Interviewer: The target is a DUF6881 domain-containing protein from Pseudomonadota: MNFIRVNWKHDLPSEPTTIYSEVDDSGWELRKVEVFANGAMGYASKLKSAGGTGLSKEPLPSLNEIAIDPQFDPVVISPDDFERIWKTAAS

The starting binder is a nanobody, numbered sequentially along its chain: QVQLQESGGGLVEAGGSLRLSCLGSGLISDFVTVGWFRQAPGKEREFVASITIENGKTNYADSVKGRFTISRDNAKNTVYLQMSSLKPEDTAVYYCAGFRSLLRYVWGQGTQVTVSS

Structure prediction before any mutation:
């Protein structure tokens, strides 16, 4: 089980600027939070979703693959950091 | 499924110019960004340039700023990379790639660019 945060550098209000993912050992998203520049949030899990956010229907790429494009800045985060944003988004 | 095909590669003398094209089998306007990447022998693939489809904003690697220009032509469903002032270190296979969502790219097959002195 891994938790990641991807910062996405762009000026588009319609796309998230930060993506948080809980990912299993095979690369599948279990939970996701998308944060937009105006502070709006979308979230998704197997059981519920809001804000137009959905779970990936394929395994995520590795962090190294994501980082090839400088618009993305992926990092591993702690489970506590993920739970904090999850509770904010899905409360 | 959209596929990307590069063309326009070849052999060119140092100081010369070349224009690469990236043609989509479906609408390239469905991508959020389209970019060019390159890989020289024995090196890792690296970012060259990108264009954000919605607002036309461009981004360039420092090594190509002022020499390369990325653009698109919606009517021809094509993204271009205009390369000028070419150097031997620009020799690489150039890949077009499109990003839609889910942190996932659609990659072209690549086109060889060789810059001779």
């Amino acid at each position: 089980m891994n938790f990641i945060r991807v910062n996405w550098k762009h000026d588009l209000p319609s796309e998230p600027t930060t993506i948080y993912s809980e990912v299993d050992d095979s690369g599948w998203e279990l939970r996701k939070v998308e944060v937009f520049a105006n502070g709006a949030m979308g979230y998704a899990s197997k059981l519920k979703s809001a804000g137009g956010t959905g779970l990936s229907k394929e395994p995520l790429p590795s962090l190294n693959e994501i980082a090839i494009d400088p618009q993305f800045d992926p990092v591993v985060i702690s489970p506590d950091d993920f739970e904090r944003i999850w509770k904010t988004a899905a409360s | 499924q959209v596929q990307l095909q590069e063309s326009g590669g070849g052999l060119v003398e140092a100081g010369g110019s070349l224009r690469l094209s990236c043609l989509g089998s479906g609408l390239i306007s469905d991508f959020v960004t389209v970019g060019w990447f390159r890989q020289a022998p024995g090196k890792e693939r690296e970012f060259v340039a990108s264009i954000t489809i919605e607002n036309g904003k461009t981004n360039y690697a420092d090594s190509v700023k002022g020499r390369f220009t990325i653009s698109r032509d919606n009517a021809k469903n094509t993204v271009y990379l205009q390369m000028s002032s070419l150097k031997p270190e620009d020799t690489a296979v150039y890949y077009c790639a499109g990003f839609r969502s889910l942190l996932r790219y659609v990659w072209g097959q690549g086109t060889q660019v060789t810059v001779s002195s």

Designer: All structures here are computed models, and all binding outcomes are predictions drawn from them, not measurements.

Interviewer: Is T33E+F99S+R104N in the binder likely to harm binding?

Designer: Yes, likely very harmful, so the starting design remains the parent. There, T33 hydrogen-bonds to target Q71, F99 rests against target W8 and F72, and R104 engages target E58 and the P59 backbone. The mutant cannot be placed reliably, and no single edit can be blamed.

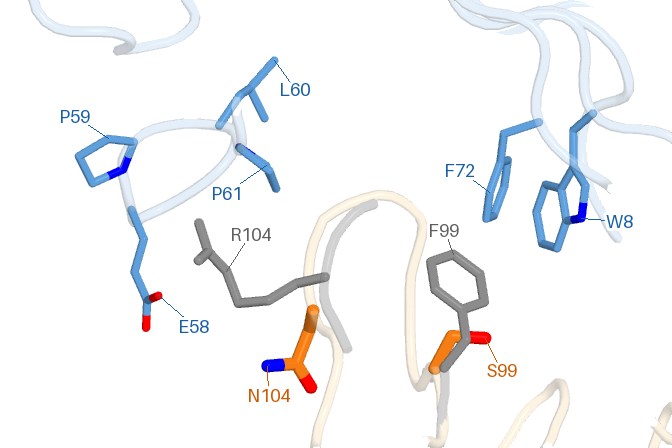
R104N and F99S overlaid on the parent's pose, with old side chains gray, new ones orange, and target residues, including W8, E58 and F72, blue. Dashes in these pictures mark polar contacts in a single prediction; the discussion ignores those that don't recur across predictions.

Interviewer: Say we put N59R into the binder. Gain, loss or no real change?

Designer: A predicted gain, and this becomes the parent. In CDR2, N59 grazes target P70, while arginine brushes target K9, H10 and Q71. Such light contacts explain little, though binder Y105 gains a hydrogen bond to target Q71.

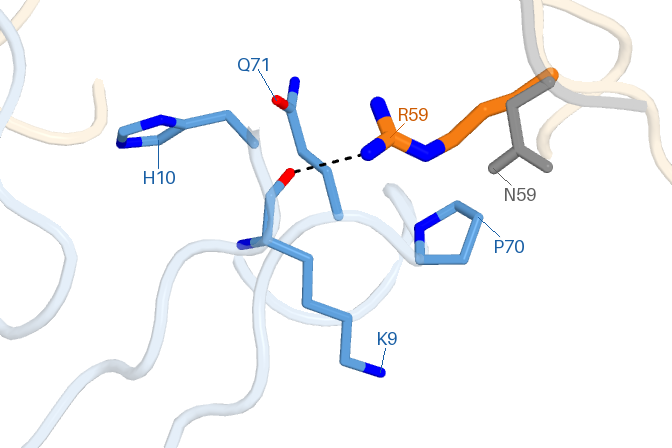
N59R with target K9, H10, P70 and Q71.

Interviewer: Is binding lower or higher after F99N+L102S+Y105H?

Designer: Predicted higher, and all three CDR3 edits carry forward. N99 keeps target F72 but loses W8, S102 leaves target S56, and H105 still hydrogen-bonds to target D69. Binder S101 now meets target W8 and hydrogen-bonds to E15, so the smaller side chains may let the loop settle differently.

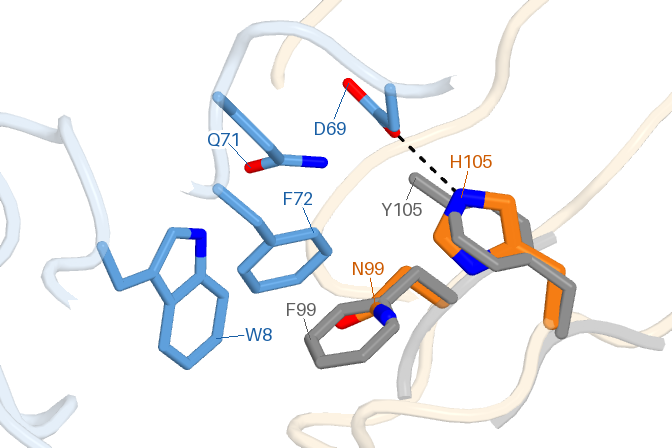
Y105H and F99N with target W8, D69, Q71 and F72.

Interviewer: Does the T33S+K57R+R104G mutant bind more tightly than the parent?

Designer: No, predicted binding is essentially unchanged, and the parent stays. S33 preserves the hydrogen bond to target Q71, and R57 the salt bridge to target D11. Glycine gives up R104's bonds to target E58 and P59. New hydrogen bonds from binder N55 and N99 may compensate.

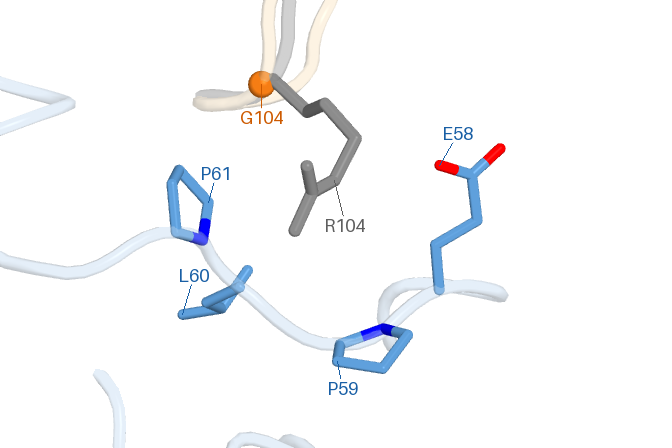
R104G with target E58, P59, L60 and P61.

Interviewer: Were the binder to carry S101D+H105R, how would it fare?

Designer: Likely worse than the parent, which stays. D101 loses the hydrogen bond to target E15, whose like charge may repel it, and most contact with W8. R105 reaches the target's E65 backbone but abandons D69 and F72.

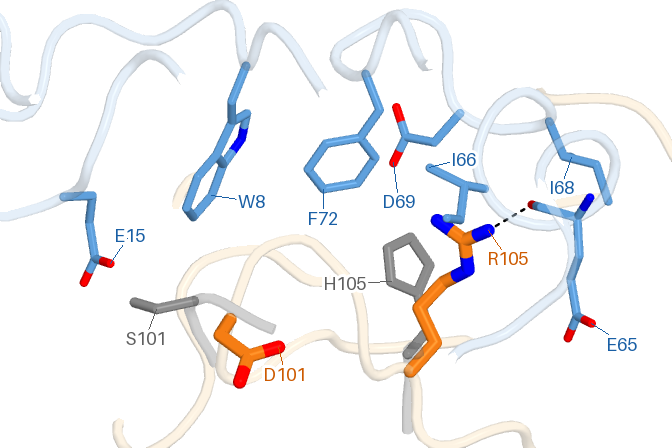
H105R and S101D with target W8, E15, E65, D69 and F72.

Interviewer: Is V32L+L103M+R104S likely to hurt binding?

Designer: Yes, likely harmful, so it is dropped. L32 keeps valine's contacts, and M103 stays on target V6, I66 and F72 while adding L60. S104 reduces arginine's network to a hydrogen bond with target E58. That may cost something, though the mutant with glycine here holds level, so the cause is uncertain.

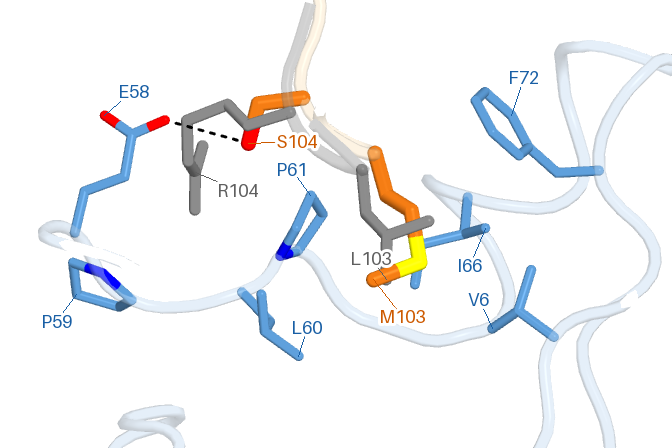
L103M and R104S with target V6, E58, L60, I66 and F72.

Interviewer: Suppose we introduce S101I+L103D. Gain, loss or no real change?

Designer: A large predicted loss, and the parent stands. I101 trades the hydrogen bond to target E15 for contact with I19 and F72. D103 leaves the target's hydrophobic V6, I66 and F72 patch, plausibly because burying a charge there is costly. Binder R104 also loses its bond to target P59.

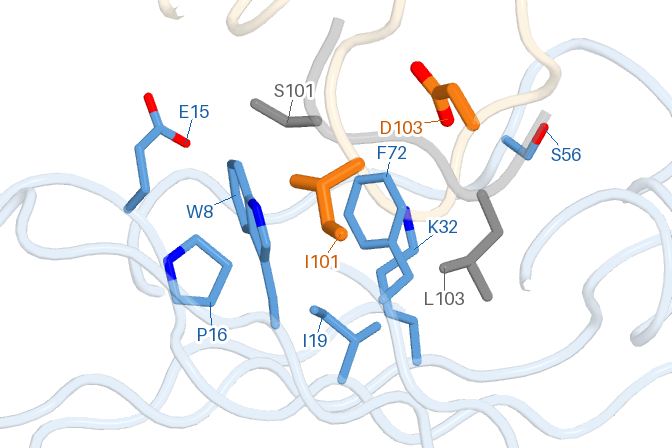
L103D and S101I with target W8, E15, I19 and F72, the parent overlaid on the mutant's pose.

Interviewer: Does N55S+R59Y+R104Q leave binding lower or higher?

Designer: Predicted much lower, so none is kept. Binder positions 55 and 59 only skim the target before and after. Q104 retains target P59 and P61 but, being neutral, loses the E58 salt bridge. Since the R104G mutant tolerates that loss, the contacts do not explain so large a drop.

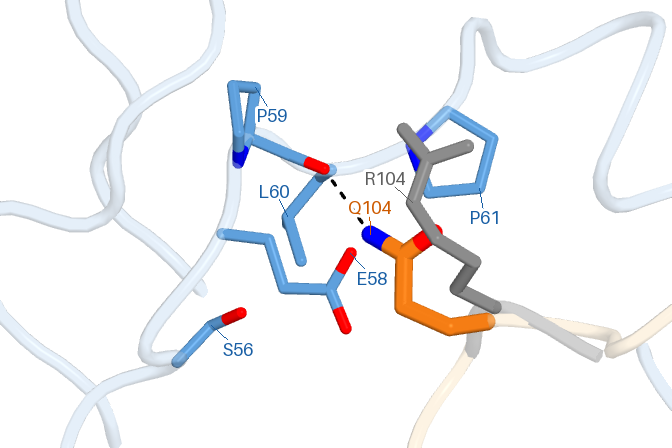
R104Q with target S56, E58, P59 and P61.

Interviewer: Does E54D+S101Y+H105R bind more tightly than the parent?

Designer: No, predicted binding is far weaker, and it is set aside. Binder position 54 still just grazes target L12. Y101 loses serine's contacts with target W8 and E15, R105 again leaves target D69 and F72, and binder R104 lets go of target P59 and P61. The bulkier residues may unseat CDR3.

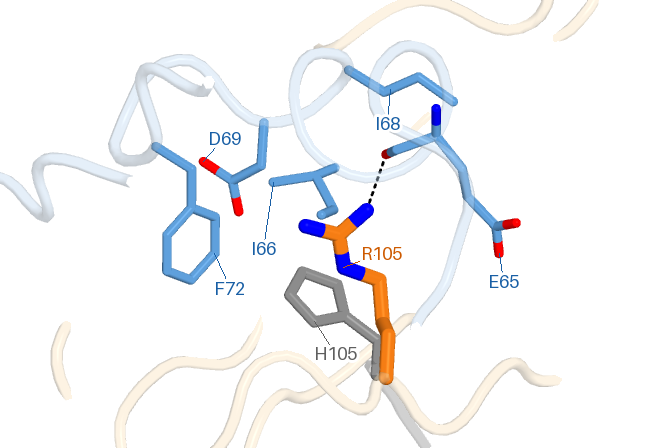
H105R with target E65, I66, I68, D69 and F72.

Interviewer: How would the binder fare with H105Y alone?

Designer: Likely worse than the parent, so histidine stays. Tyrosine keeps target D69 and F72 and adds a hydrogen bond to Q71, but binder S101 loses target W8. The larger ring may shift the loop, and extra contacts need not improve predicted binding.

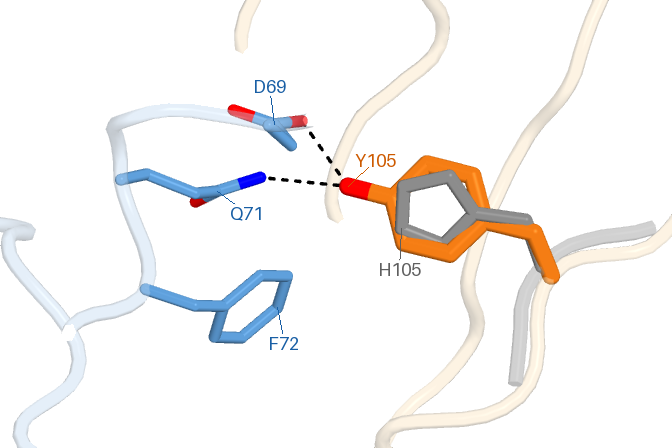
H105Y with target D69, Q71 and F72.

Interviewer: Is T52F likely to be harmful?

Designer: No, likely neutral, and the parent is unchanged. In CDR2, phenylalanine keeps threonine's contact with target L12 and extends to H10, while binder R59 settles against target Q71. The added surface brings no clear benefit here.

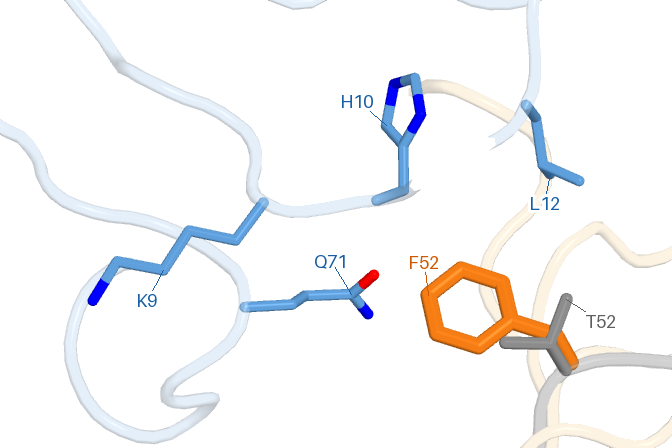
T52F with target K9, H10, L12 and Q71.

Interviewer: Say we build in T52F+N99L+R100K. Gain, loss or no real change?

Designer: A predicted gain, giving a new parent. F52 again meets target H10 and L12, L99 offers target F72 a nonpolar partner, and K100 forms a salt bridge with target E58 where R100 has no stable contact. Binder E54 gains target S14, while binder T33 and S101 lose hydrogen bonds. As T52F alone is neutral, the CDR3 edits probably contribute, perhaps jointly with it.

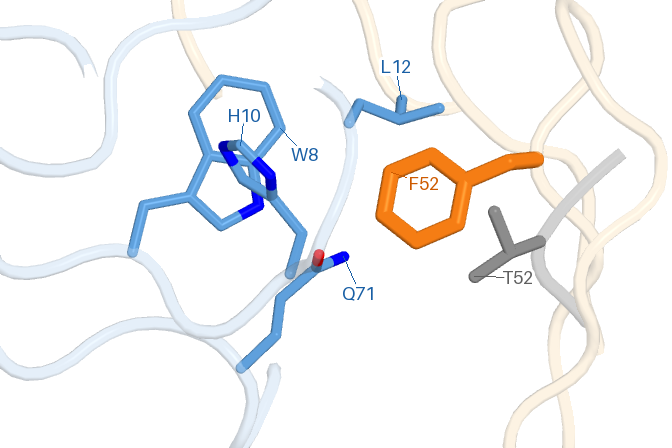
T52F with target W8, H10, L12 and Q71.

Interviewer: Is binding lower or higher with R59K+S102A?

Designer: Predicted lower, so neither is kept. In this parent, R59 forms a salt bridge with target D69, and S102 hydrogen-bonds to target E58. Lysine lies against target P70 instead, and alanine, lacking a hydroxyl, against target W8. Losing either polar link could explain the decline.

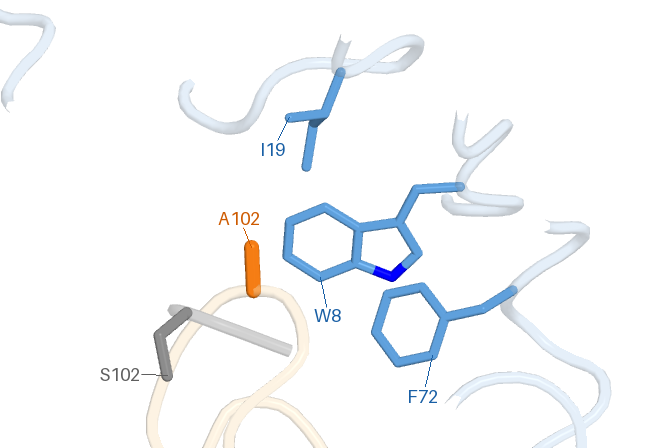
S102A with target W8, I19 and F72, the parent overlaid on the mutant's pose.

Interviewer: Does the F52I mutant bind more tightly?

Designer: No, modelled binding is weaker, so F52 stays. Isoleucine keeps target L12 but loses H10, and binder R104 loses a salt bridge to target E65. Threonine also lacks the H10 contact without penalty in an earlier parent, so the ring's value may depend on its surroundings.

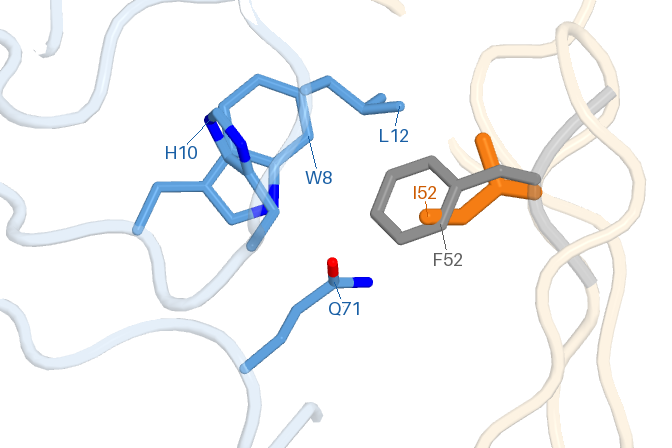
F52I with target W8, H10, L12 and Q71.

Interviewer: Were the binder to carry K57R+H105F, how would it compare?

Designer: Likely on par with the parent, which stays. R57 maintains the salt bridge to target D11 and adds contact with L12. F105 lies against target D69 without histidine's hydrogen bond, suggesting that bond is dispensable, at least alongside R57.

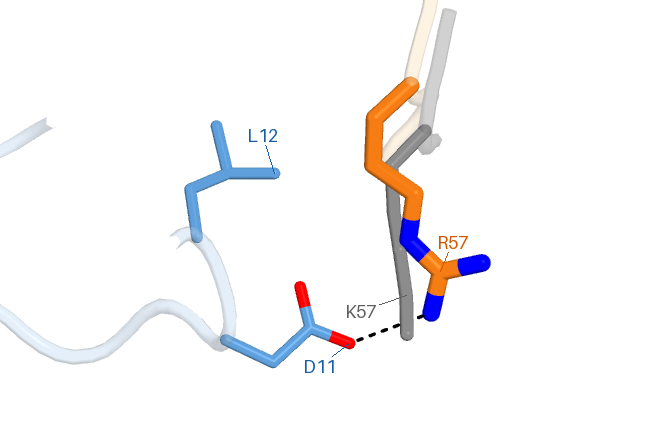
K57R with target D11 and L12.

Interviewer: Is N55L+L99F+S102T likely to harm binding?

Designer: Yes, likely harmful, and it is dropped. L55 keeps target L12, and F99 adds target W8 to F72. But T102 loses serine's hydrogen bond to target E58, and binder E54 loses its bond to target S14. The added CDR3 bulk may fit poorly.

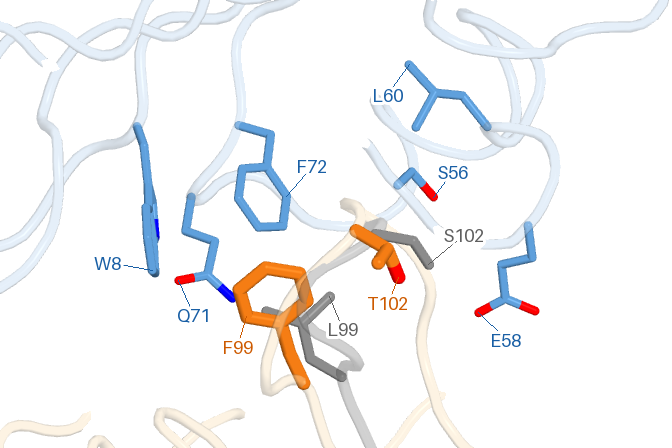
S102T and L99F with target W8, S56, E58 and F72.

Interviewer: Suppose we make L99K+R104Y. Gain, loss or no real change?

Designer: A large predicted loss, so the parent stands. K99 still touches target F72 but brings a charge to a nonpolar surface. Y104 rests on target E58, giving up arginine's hold on target P59, P61 and E65. Binder K100 and S102 both lose E58, suggesting disruption across the loop.

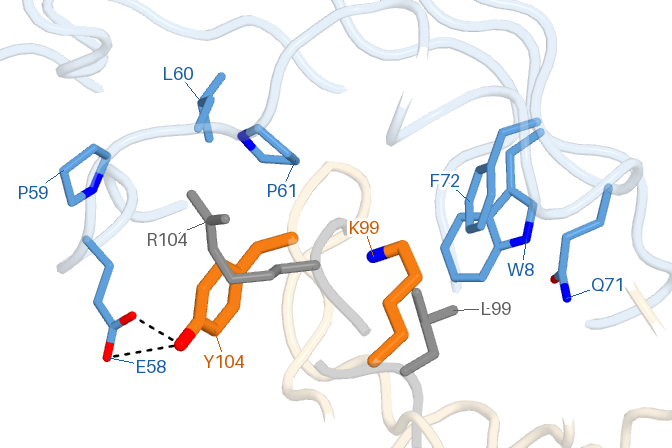
R104Y and L99K with target E58, P59, P61 and F72.

Interviewer: Is binding lower or higher after V32I+T33S?

Designer: Predicted higher, and both CDR1 edits carry forward. I32 sits against target W8 as valine does, while S33 loses threonine's faint contact with target Q71. Isoleucine may fit the tryptophan better, but the contacts show no clear reason for the gain.

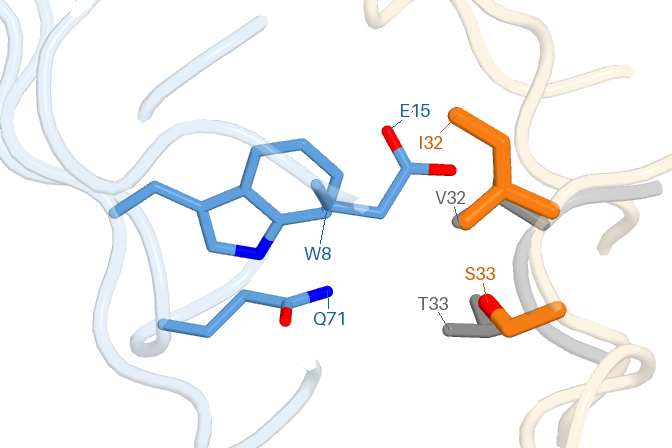
V32I and T33S with target W8, E15 and Q71.

Interviewer: Does the I32L mutant bind more tightly than the parent?

Designer: No, expected binding is essentially unchanged, so I32 stays. Both isomers lie against target W8, which seems indifferent to where the side chain branches.

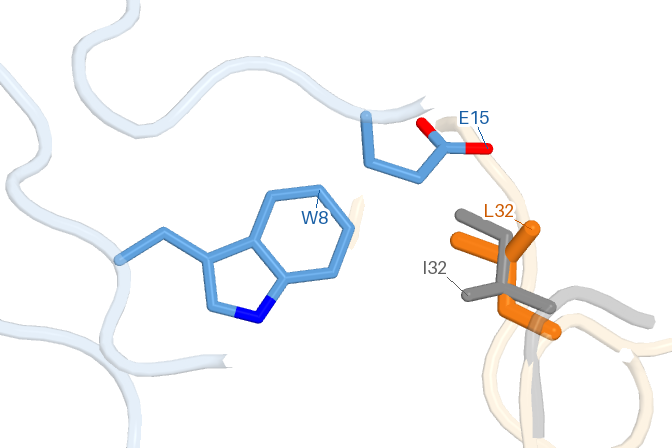
I32L with target W8 and E15.

Interviewer: Which design is best overall?

Designer: The one carrying V32I+T33S+T52F+N59R+F99L+R100K+L102S+Y105H, predicted to bind far better than the start: QVQLQESGGGLVEAGGSLRLSCLGSGLISDFISVGWFRQAPGKEREFVASIFIENGKTRYADSVKGRFTISRDNAKNTVYLQMSSLKPEDTAVYYCAGLKSSLRHVWGQGTQVTVSS

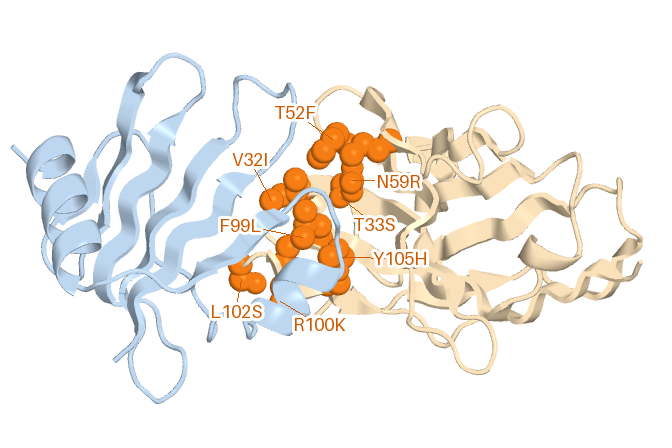
The whole final complex, with the target pale blue, the binder pale orange, and side chains that differ from the start as orange spheres.

Interviewer: What does this target want from a binder?

Designer: The predictions favor nonpolar side chains on its hydrophobic surfaces: binder L103 on target V6, I19, I66 and F72, binder L99 on F72, isoleucine or leucine at 32 on target W8, and binder F52 on target L12. The binder's framework residues F37, R45, F47 and W107 cover target I68 to P70, though no edit tests them.

For the target's acidic residues, they favor positive charges and hydrogen-bond donors. Binder K100, S102 and R104 converge on target E58, with R104 also reaching target E65 and the P59 and L60 backbone. Binder R59 and H105 engage target D69, and lysine or arginine at 57 pairs with target D11.

They disfavor tyrosine at 105 and, in the later parent, isoleucine at 52. Mutants with aspartate at 103, lysine at 99, arginine at 105, or replacements for S101 or S102 also fare worse, as do most that lose R104. Those edits come in combinations, so each is a caution rather than a rule.